The target is a DUF493 family protein with this sequence: MRIFAADMDDEKREDLRQKLEAFHTWPSVYIYKFIFPTDIDKLAELKERFPEDVEYSLKSSSTGKYTSVTIKEMVLSADVIFQRYEDVSEIEGIISL

The starting design is a helical minibinder of 63 residues: PTEEDFIEAIDFILRELLEYSGDLDLAANVLRDQAPNIFPGMLTEEEFERYLSIVYNEVRAEQ

In silico complex, binder last:
Amino acid sequence: MRIFAADMDDEKREDLRQKLEAFHTWPSVYIYKFIFPTDIDKLAELKERFPEDVEYSLKSSSTGKYTSVTIKEMVLSADVIFQRYEDVSEIEGIISL
Amino acid sequence: PTEEDFIEAIDFILRELLEYSGDLDLAANVLRDQAPNIFPGMLTEEEFERYLSIVYNEVRAEQ
């Protein structure tokens, strides 16, 4: 389910990369999903990590305390996906699904 | 954060995982596996399982 975790060792990372390469033909649309306690500054930080032209969709939890962002990006390789997750990992408090 | 805050978070995450997987039991197992990363030091295992059970049953009843 979650593709990238901060504590993923090199062996697990390479295995995931090979699976991504095996199941996709490039370029491909990749769908990311991120969840965080609702915070307009975090949303802005998240958007800065992606090209301006990617498609964004937002959802809110029932009381609005949590935000889910779904991002669709046309990516040229699995390396782009890993780079996006690494870039997002620099933002505190974002859950990458 | 209150008990209600944790239940809301778990509800939201479980439903997002269900959307991806199409399988509620798989979604619950993934959430359980990831709980230490999502709620670091915030919940005992007993508290988490209680909240997950509440949310799971609610979602299951809707299916």

The site spans target strands and neighbouring loops, mixing nonpolar surface (Ile35, Tyr66, Ile95, Leu97) with positive charges (Arg2, Lys33, Lys59, Lys65) and several serines and threonines. The binder's first helix makes most of the starting contacts.

All structures and binding outcomes here are computed predictions, not laboratory measurements. Each step makes substitutions in the template, meaning the best design so far.

## Step 1: Glu16 and Glu19

Problem: On binder helix 1, Glu16 forms salt bridges with target Lys33 and Lys59, and Glu19 with Lys59. Does E16K+E19K weaken or strengthen the predicted association?

Solution: It weakens it greatly, and the binder has no reliable placement. The likely cause is repulsion between the new lysines and the target's own.

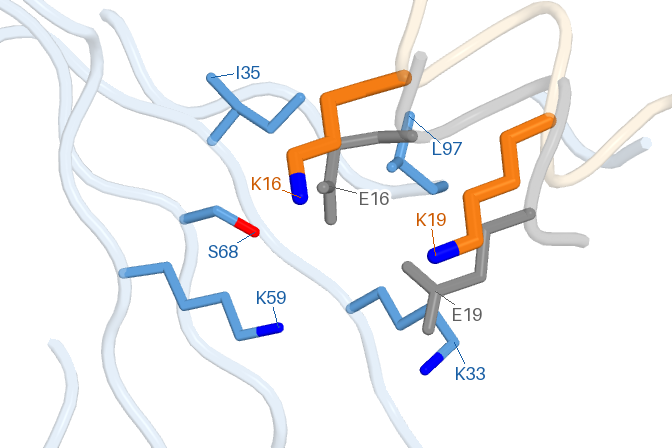
E16K+E19K, with old side chains in gray, new ones in orange, and target residues including Lys33 and Lys59 in blue. In every panel, a dashed line is a polar contact in that particular model; a bond that most other predictions lack is treated as absent in the text.

## Step 2: Ile13

Problem: Binder Ile13, on helix 1, rests against target Ile35. With I13E, is predicted binding tightened or loosened?

Solution: Much loosened, by the look of it. No convincing complex emerges, probably because a carboxylate must shed water to lie against a nonpolar side chain and gets little in return.

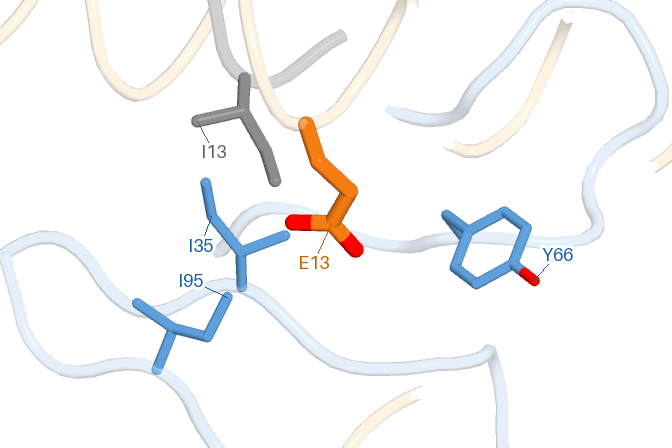
I13E beside target Ile35, Tyr66 and Ile95.

## Step 3: Glu16 and Ser21

Problem: Besides its salt bridges, binder Glu16 hydrogen-bonds to target Ser68, while Ser21, further along the binder helix, makes no lasting contact. How does E16F+S21N compare with the template in predicted affinity?

Solution: It falls short, and its position is uncertain. Phenylalanine cannot replace the glutamate's polar bonds, a plausible cause, although S21N may contribute.

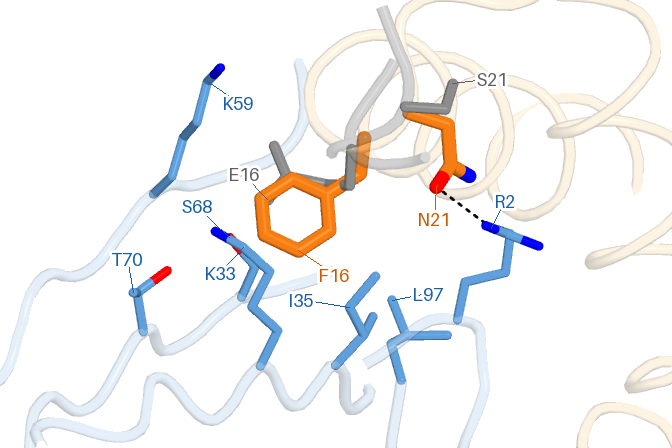
E16F+S21N with target Lys33, Ile35, Lys59 and Ser68.

## Step 4: Glu16 and Leu17

Problem: Next to the lysine-pairing Glu16, binder Leu17 touches target Met1. How would you describe the predicted impact of E16T+L17F on binding?

Solution: Negative, most likely. The new contacts cannot be read with confidence. Threonine is short and uncharged, so lost salt bridges may be responsible, but the bulkier ring at 17 could also matter.

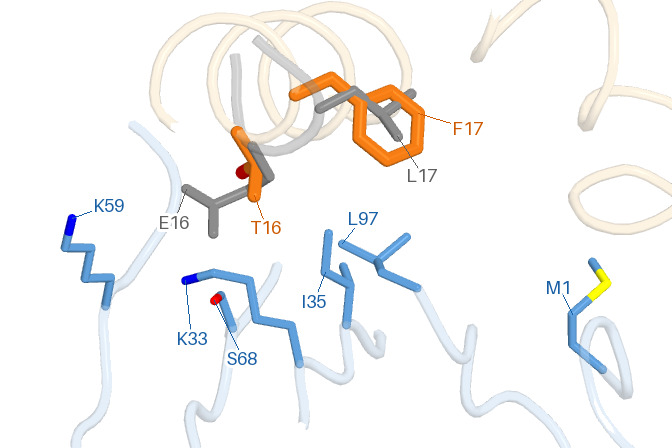
E16T+L17F near target Met1, Lys33 and Lys59.

## Step 5: Glu8 and Glu19

Problem: On helix 1, binder Glu8 hydrogen-bonds to the target loop at Ser61 and Thr63, and binder Glu19 pairs with target Lys59. Is E8H+E19P expected to gain or lose affinity?

Solution: It is expected to lose a great deal, with no settled binding mode. Two negative charges disappear, and proline, lacking a backbone amide hydrogen, may also distort the helix.

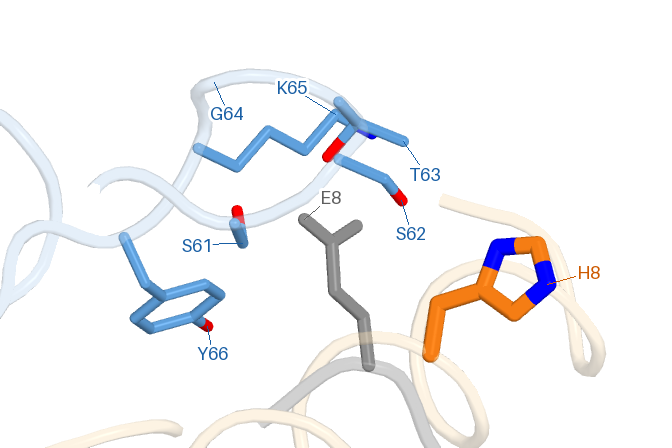
E8H beside target Ser61, Thr63 and Lys65.

## Step 6: Asp33

Problem: Asp33, on binder helix 2, has no consistent contact with the target. Is D33A predicted to be a stronger or weaker binder than the template?

Solution: Neither; it is about on par and is not kept. Alanine also stays clear of the target, which probably explains the tolerance.

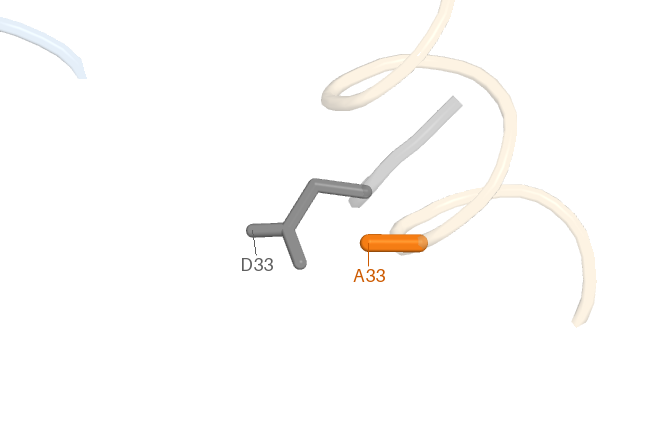
D33A, with no target residue near enough to show.

## Step 7: Glu16 and Glu19 again

Problem: Binder Glu16 and Glu19 between them engage target Lys33 and Lys59. Does the neutral pair E16A+E19Q weaken or strengthen the modelled association?

Solution: It weakens it sharply, leaving no trustworthy arrangement. This suggests that repulsion is not the whole explanation for step 1: simply removing the two acids is costly.

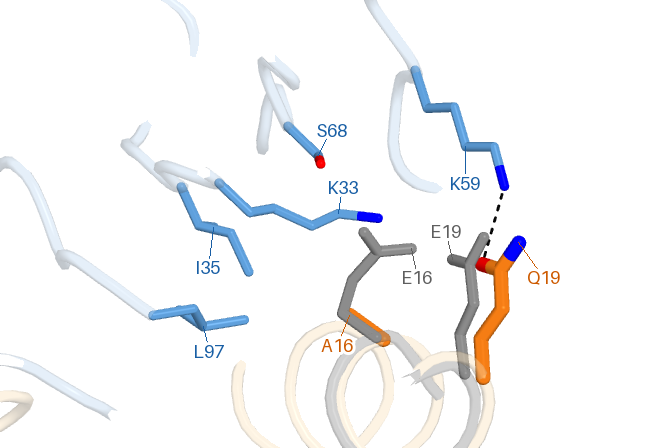
E16A+E19Q with target Lys33, Lys59 and Ser68.

## Step 8: Asp5

Problem: Binder Asp5, early in helix 1, forms a salt bridge with target Lys65. With D5E, is predicted binding tightened or loosened?

Solution: Tightened, by the look of it, and D5E joins the template. Glu5 keeps the bridge. Binder Ile13, Glu16 and Leu17 gain contacts with target Tyr66, Lys59 and Ile35 respectively, while binder Glu8 lets go of target Thr63. The extra methylene may let the helix settle differently without breaking the charge pair.

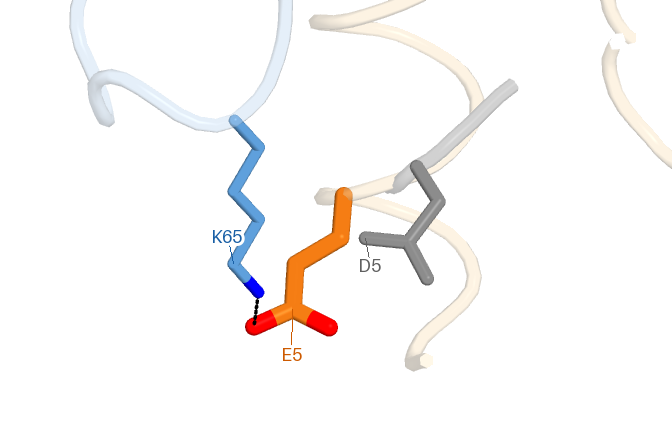
D5E with target Lys65.

## Step 9: Phe12 and Tyr20

Problem: On helix 1, binder Phe12 lies against target Lys59, Ser60, Ser61, Tyr66 and Ser68. Binder Tyr20 touches target Ile31, Tyr32, Lys33 and Leu97, hydrogen-bonding to the Ile31 backbone. How does F12W+Y20L compare with the template in predicted affinity?

Solution: It falls far short and cannot be placed reliably. Tryptophan may be too large for its spot, or leucine may cover too little of the ring's surface; the effects are not separated.

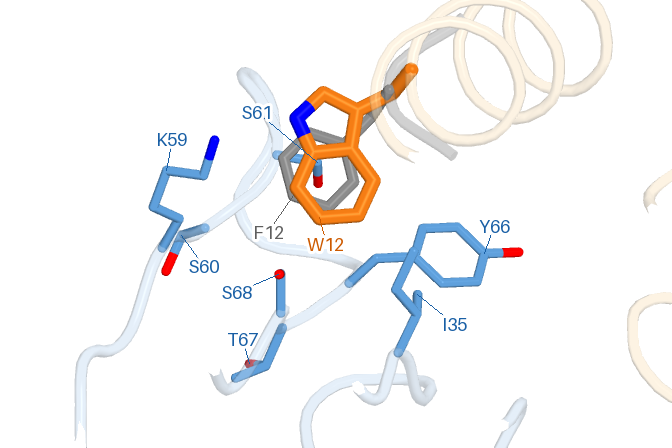
F12W among target Lys59, Ser61, Tyr66 and Ser68.

## Step 10: Glu16 and Tyr20

Problem: Binder Glu16 and Tyr20 both meet target Lys33, one by charge and one by packing. What is the computed impact of E16K+Y20I on binding?

Solution: Strongly negative, most likely, with no dependable interface. Lysine at 16 presumably repels the target lysines, and losing the ring may add to the cost.

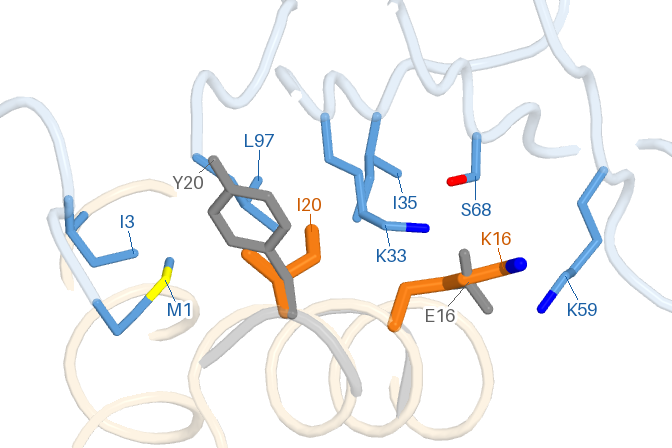
E16K+Y20I, overlaid on the template's pose, with target Lys33, Lys59 and Leu97.

## Step 11: Glu8 and Asn37

Problem: Binder Glu8 now hydrogen-bonds to target Ser62, and Asn37, on binder helix 2, to the backbone of target Gly93 and Ile94. Does E8N+N37T gain or lose predicted affinity?

Solution: It loses heavily, and the bound geometry is unclear. Both replacements have less reach, so either may miss its hydrogen bonds to a target loop.

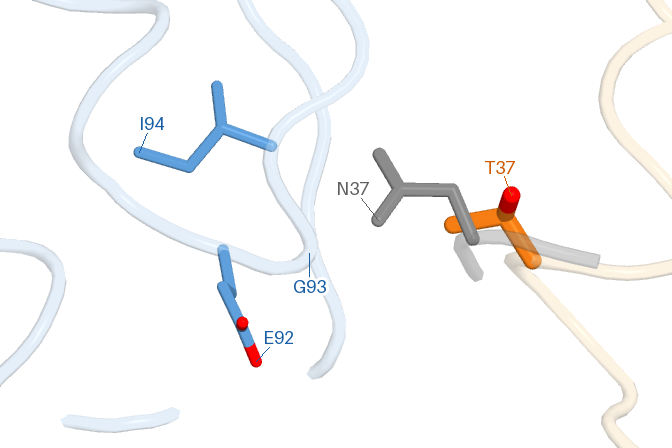
N37T beside target Glu92, Gly93 and Ile94.

## Step 12: Glu8 and Leu17

Problem: Binder Glu8 bonds to target Ser62, while binder Leu17 sits against target Ile35 and Leu97. Is E8K+L17N modelled as a stronger or weaker binder than the template?

Solution: Much weaker, with no well-defined complex. A positive charge near target Lys65 and a polar amide on nonpolar surface are both plausible causes.

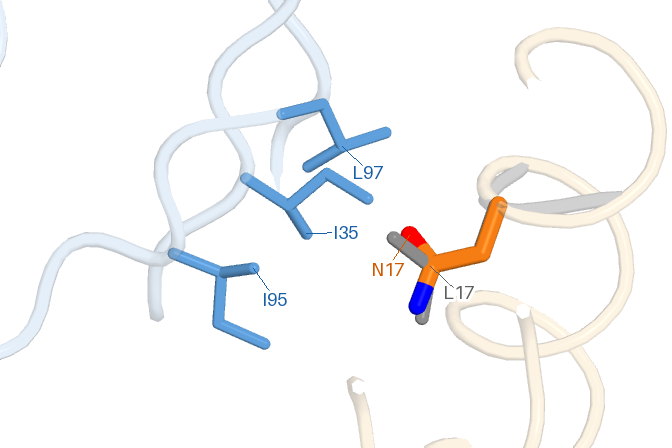
L17N, overlaid on the template's pose, with target Ile35, Ile95 and Leu97.

## Step 13: Gln34

Problem: Gln34, on binder helix 2, leans on target Ile95. Does Q34E weaken or strengthen the predicted association?

Solution: It weakens it greatly, even though Glu34 forms a salt bridge with target Arg2. Binder Val30 shifts from target Ile3 to Arg2, and binder positions 17, 20 and 34 lose their packing with target Ile35, Ile31 and Ile95 respectively. The new bridge may not repay that lost nonpolar contact.

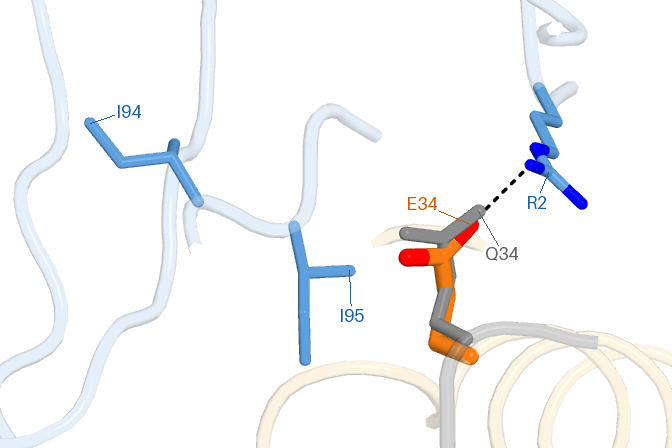
Q34E with target Arg2, Ile94 and Ile95.

## Step 14: Val30 and Gln34

Problem: Binder Val30 touches target Ile3, one helical turn from where binder Gln34 meets target Ile95. With V30I+Q34E, is predicted binding tightened or loosened?

Solution: Tightened, it seems, and both substitutions enter the template. Ile30 lies against target Arg2, and Glu34 bridges to that arginine while retaining contact with Ile95. Binder Glu19 adds a salt bridge to target Lys33, and binder Tyr20 a hydrogen bond to the backbone of target Leu97.

Only V30I distinguishes this from step 13, so the larger side chain may let the bridge and the packing coexist. Its effect without Q34E is untested.

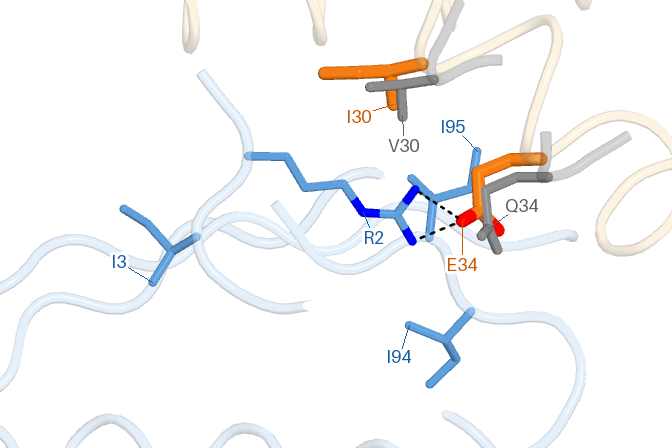
V30I+Q34E near target Arg2, Ile3 and Ile95.

## Step 15: Leu17 and Tyr20

Problem: Binder Leu17 contacts target Ile35 and Leu97. Binder Tyr20 rests on target Lys33 and Leu97 and hydrogen-bonds to the Ile31 and Leu97 backbones. How does L17I+Y20F compare with the template in predicted affinity?

Solution: It outperforms it by a wide margin, and both are kept. Ile17 touches target Leu97, and Phe20 keeps the ring's packing without the hydrogen bonds. New hydrogen bonds join binder Glu8 to target Thr63 and the binder's Glu16 backbone to target Lys33, while binder Ile38 leaves target Tyr66. Helix 1 may sit better, but the contacts do not fully explain so large a gain, and neither substitution can be credited alone.

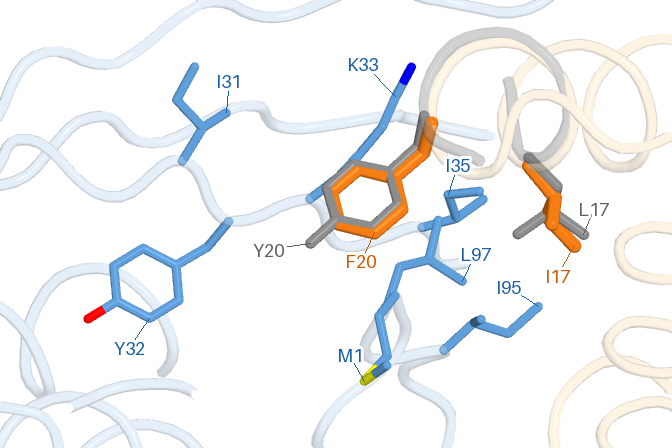
L17I+Y20F with target Ile31, Lys33, Ile35 and Leu97.

## Step 16: Glu16 and Leu31

Problem: Binder Glu16 engages target Lys33, Ile35, Lys59 and Ser68, whereas Leu31, on binder helix 2, only grazes target Ile95. How would you describe the predicted impact of E16F+L31M on binding?

Solution: Very negative, most likely, with no credible placement. As in step 3, losing the glutamate's polar bonds is the likelier cause, though L31M is not excluded.

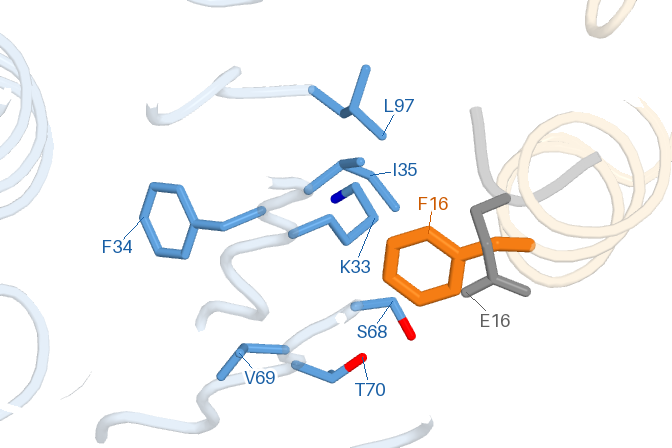
E16F beside target Lys33, Ile35 and Ser68.

## Step 17: Leu18 and Val59

Problem: Binder Leu18, on helix 1, and Val59, on helix 3, make no persistent target contact. Does L18F+V59I gain or lose affinity in the prediction?

Solution: Neither; predicted affinity is roughly conserved, and the template stays. Both new side chains remain off the interface, probably why little changes. Binder Phe20 gains contact with target Ile31, and binder Glu16 loses its backbone hydrogen bond to target Lys33.

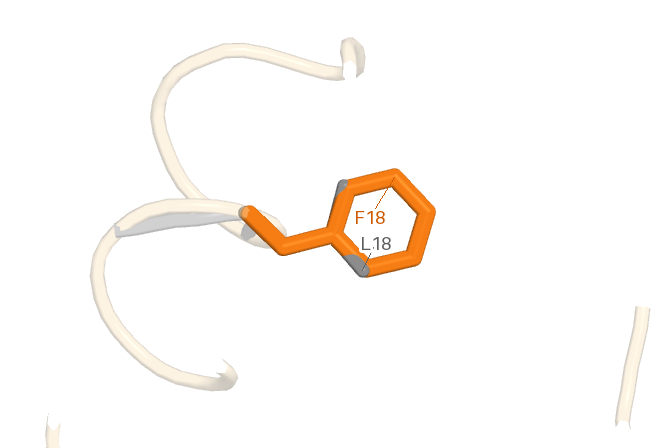
L18F, with no target residue close enough to draw.

## What the predictions favor

The best design carries D5E+L17I+Y20F+V30I+Q34E and is predicted to bind far better than the start, with a confidently modelled interface.

Its sequence is: PTEEEFIEAIDFILREILEFSGDLDLAANILRDEAPNIFPGMLTEEEFERYLSIVYNEVRAEQ

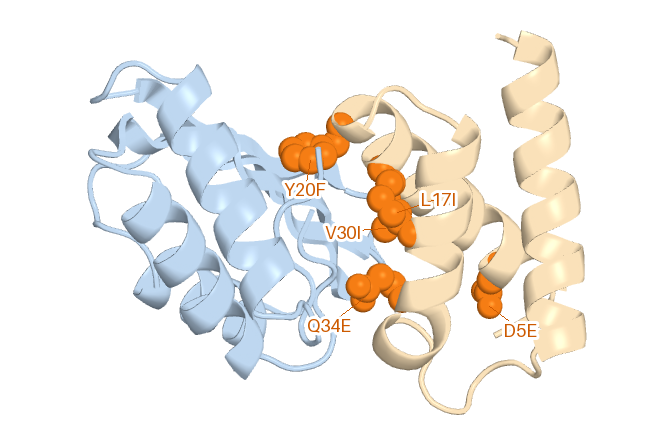
The final complex, with the target pale blue, the binder pale orange, and side chains that differ from the start as orange spheres.

The predictions favor a first helix combining acidic and nonpolar side chains. Binder glutamates at 16 and 19 meet target Lys33 and Lys59, one at 8 bonds to target Ser62 and Thr63, and one at 5, preferred to aspartate, pairs with target Lys65. Binder Ala9, Phe12 and Ile13 cover the surface around target Tyr66 and Ile35, while isoleucine at 17 and phenylalanine at 20 cover target Leu97.

On helix 2, they favor glutamate at 34 accompanied by isoleucine at 30, both meeting target Arg2. Binder Asn37 bonds to the target backbone at Gly93 and Ile94. Binder Ile38 adds nonpolar contact with target Phe36, Pro37 and Ile95, as does binder Phe39, in the following loop, with target Tyr66.

They disfavor glutamate at 13, and at 34 while valine remains at 30. Every variant that replaces Glu8, Glu16 or Glu19 also fares worse, as do those with tryptophan at 12, asparagine or phenylalanine at 17, an aliphatic residue at 20, or threonine at 37, although each of these is tested only alongside another substitution. Changes off the interface, at 18, 33 and 59, offer no clear predicted gain.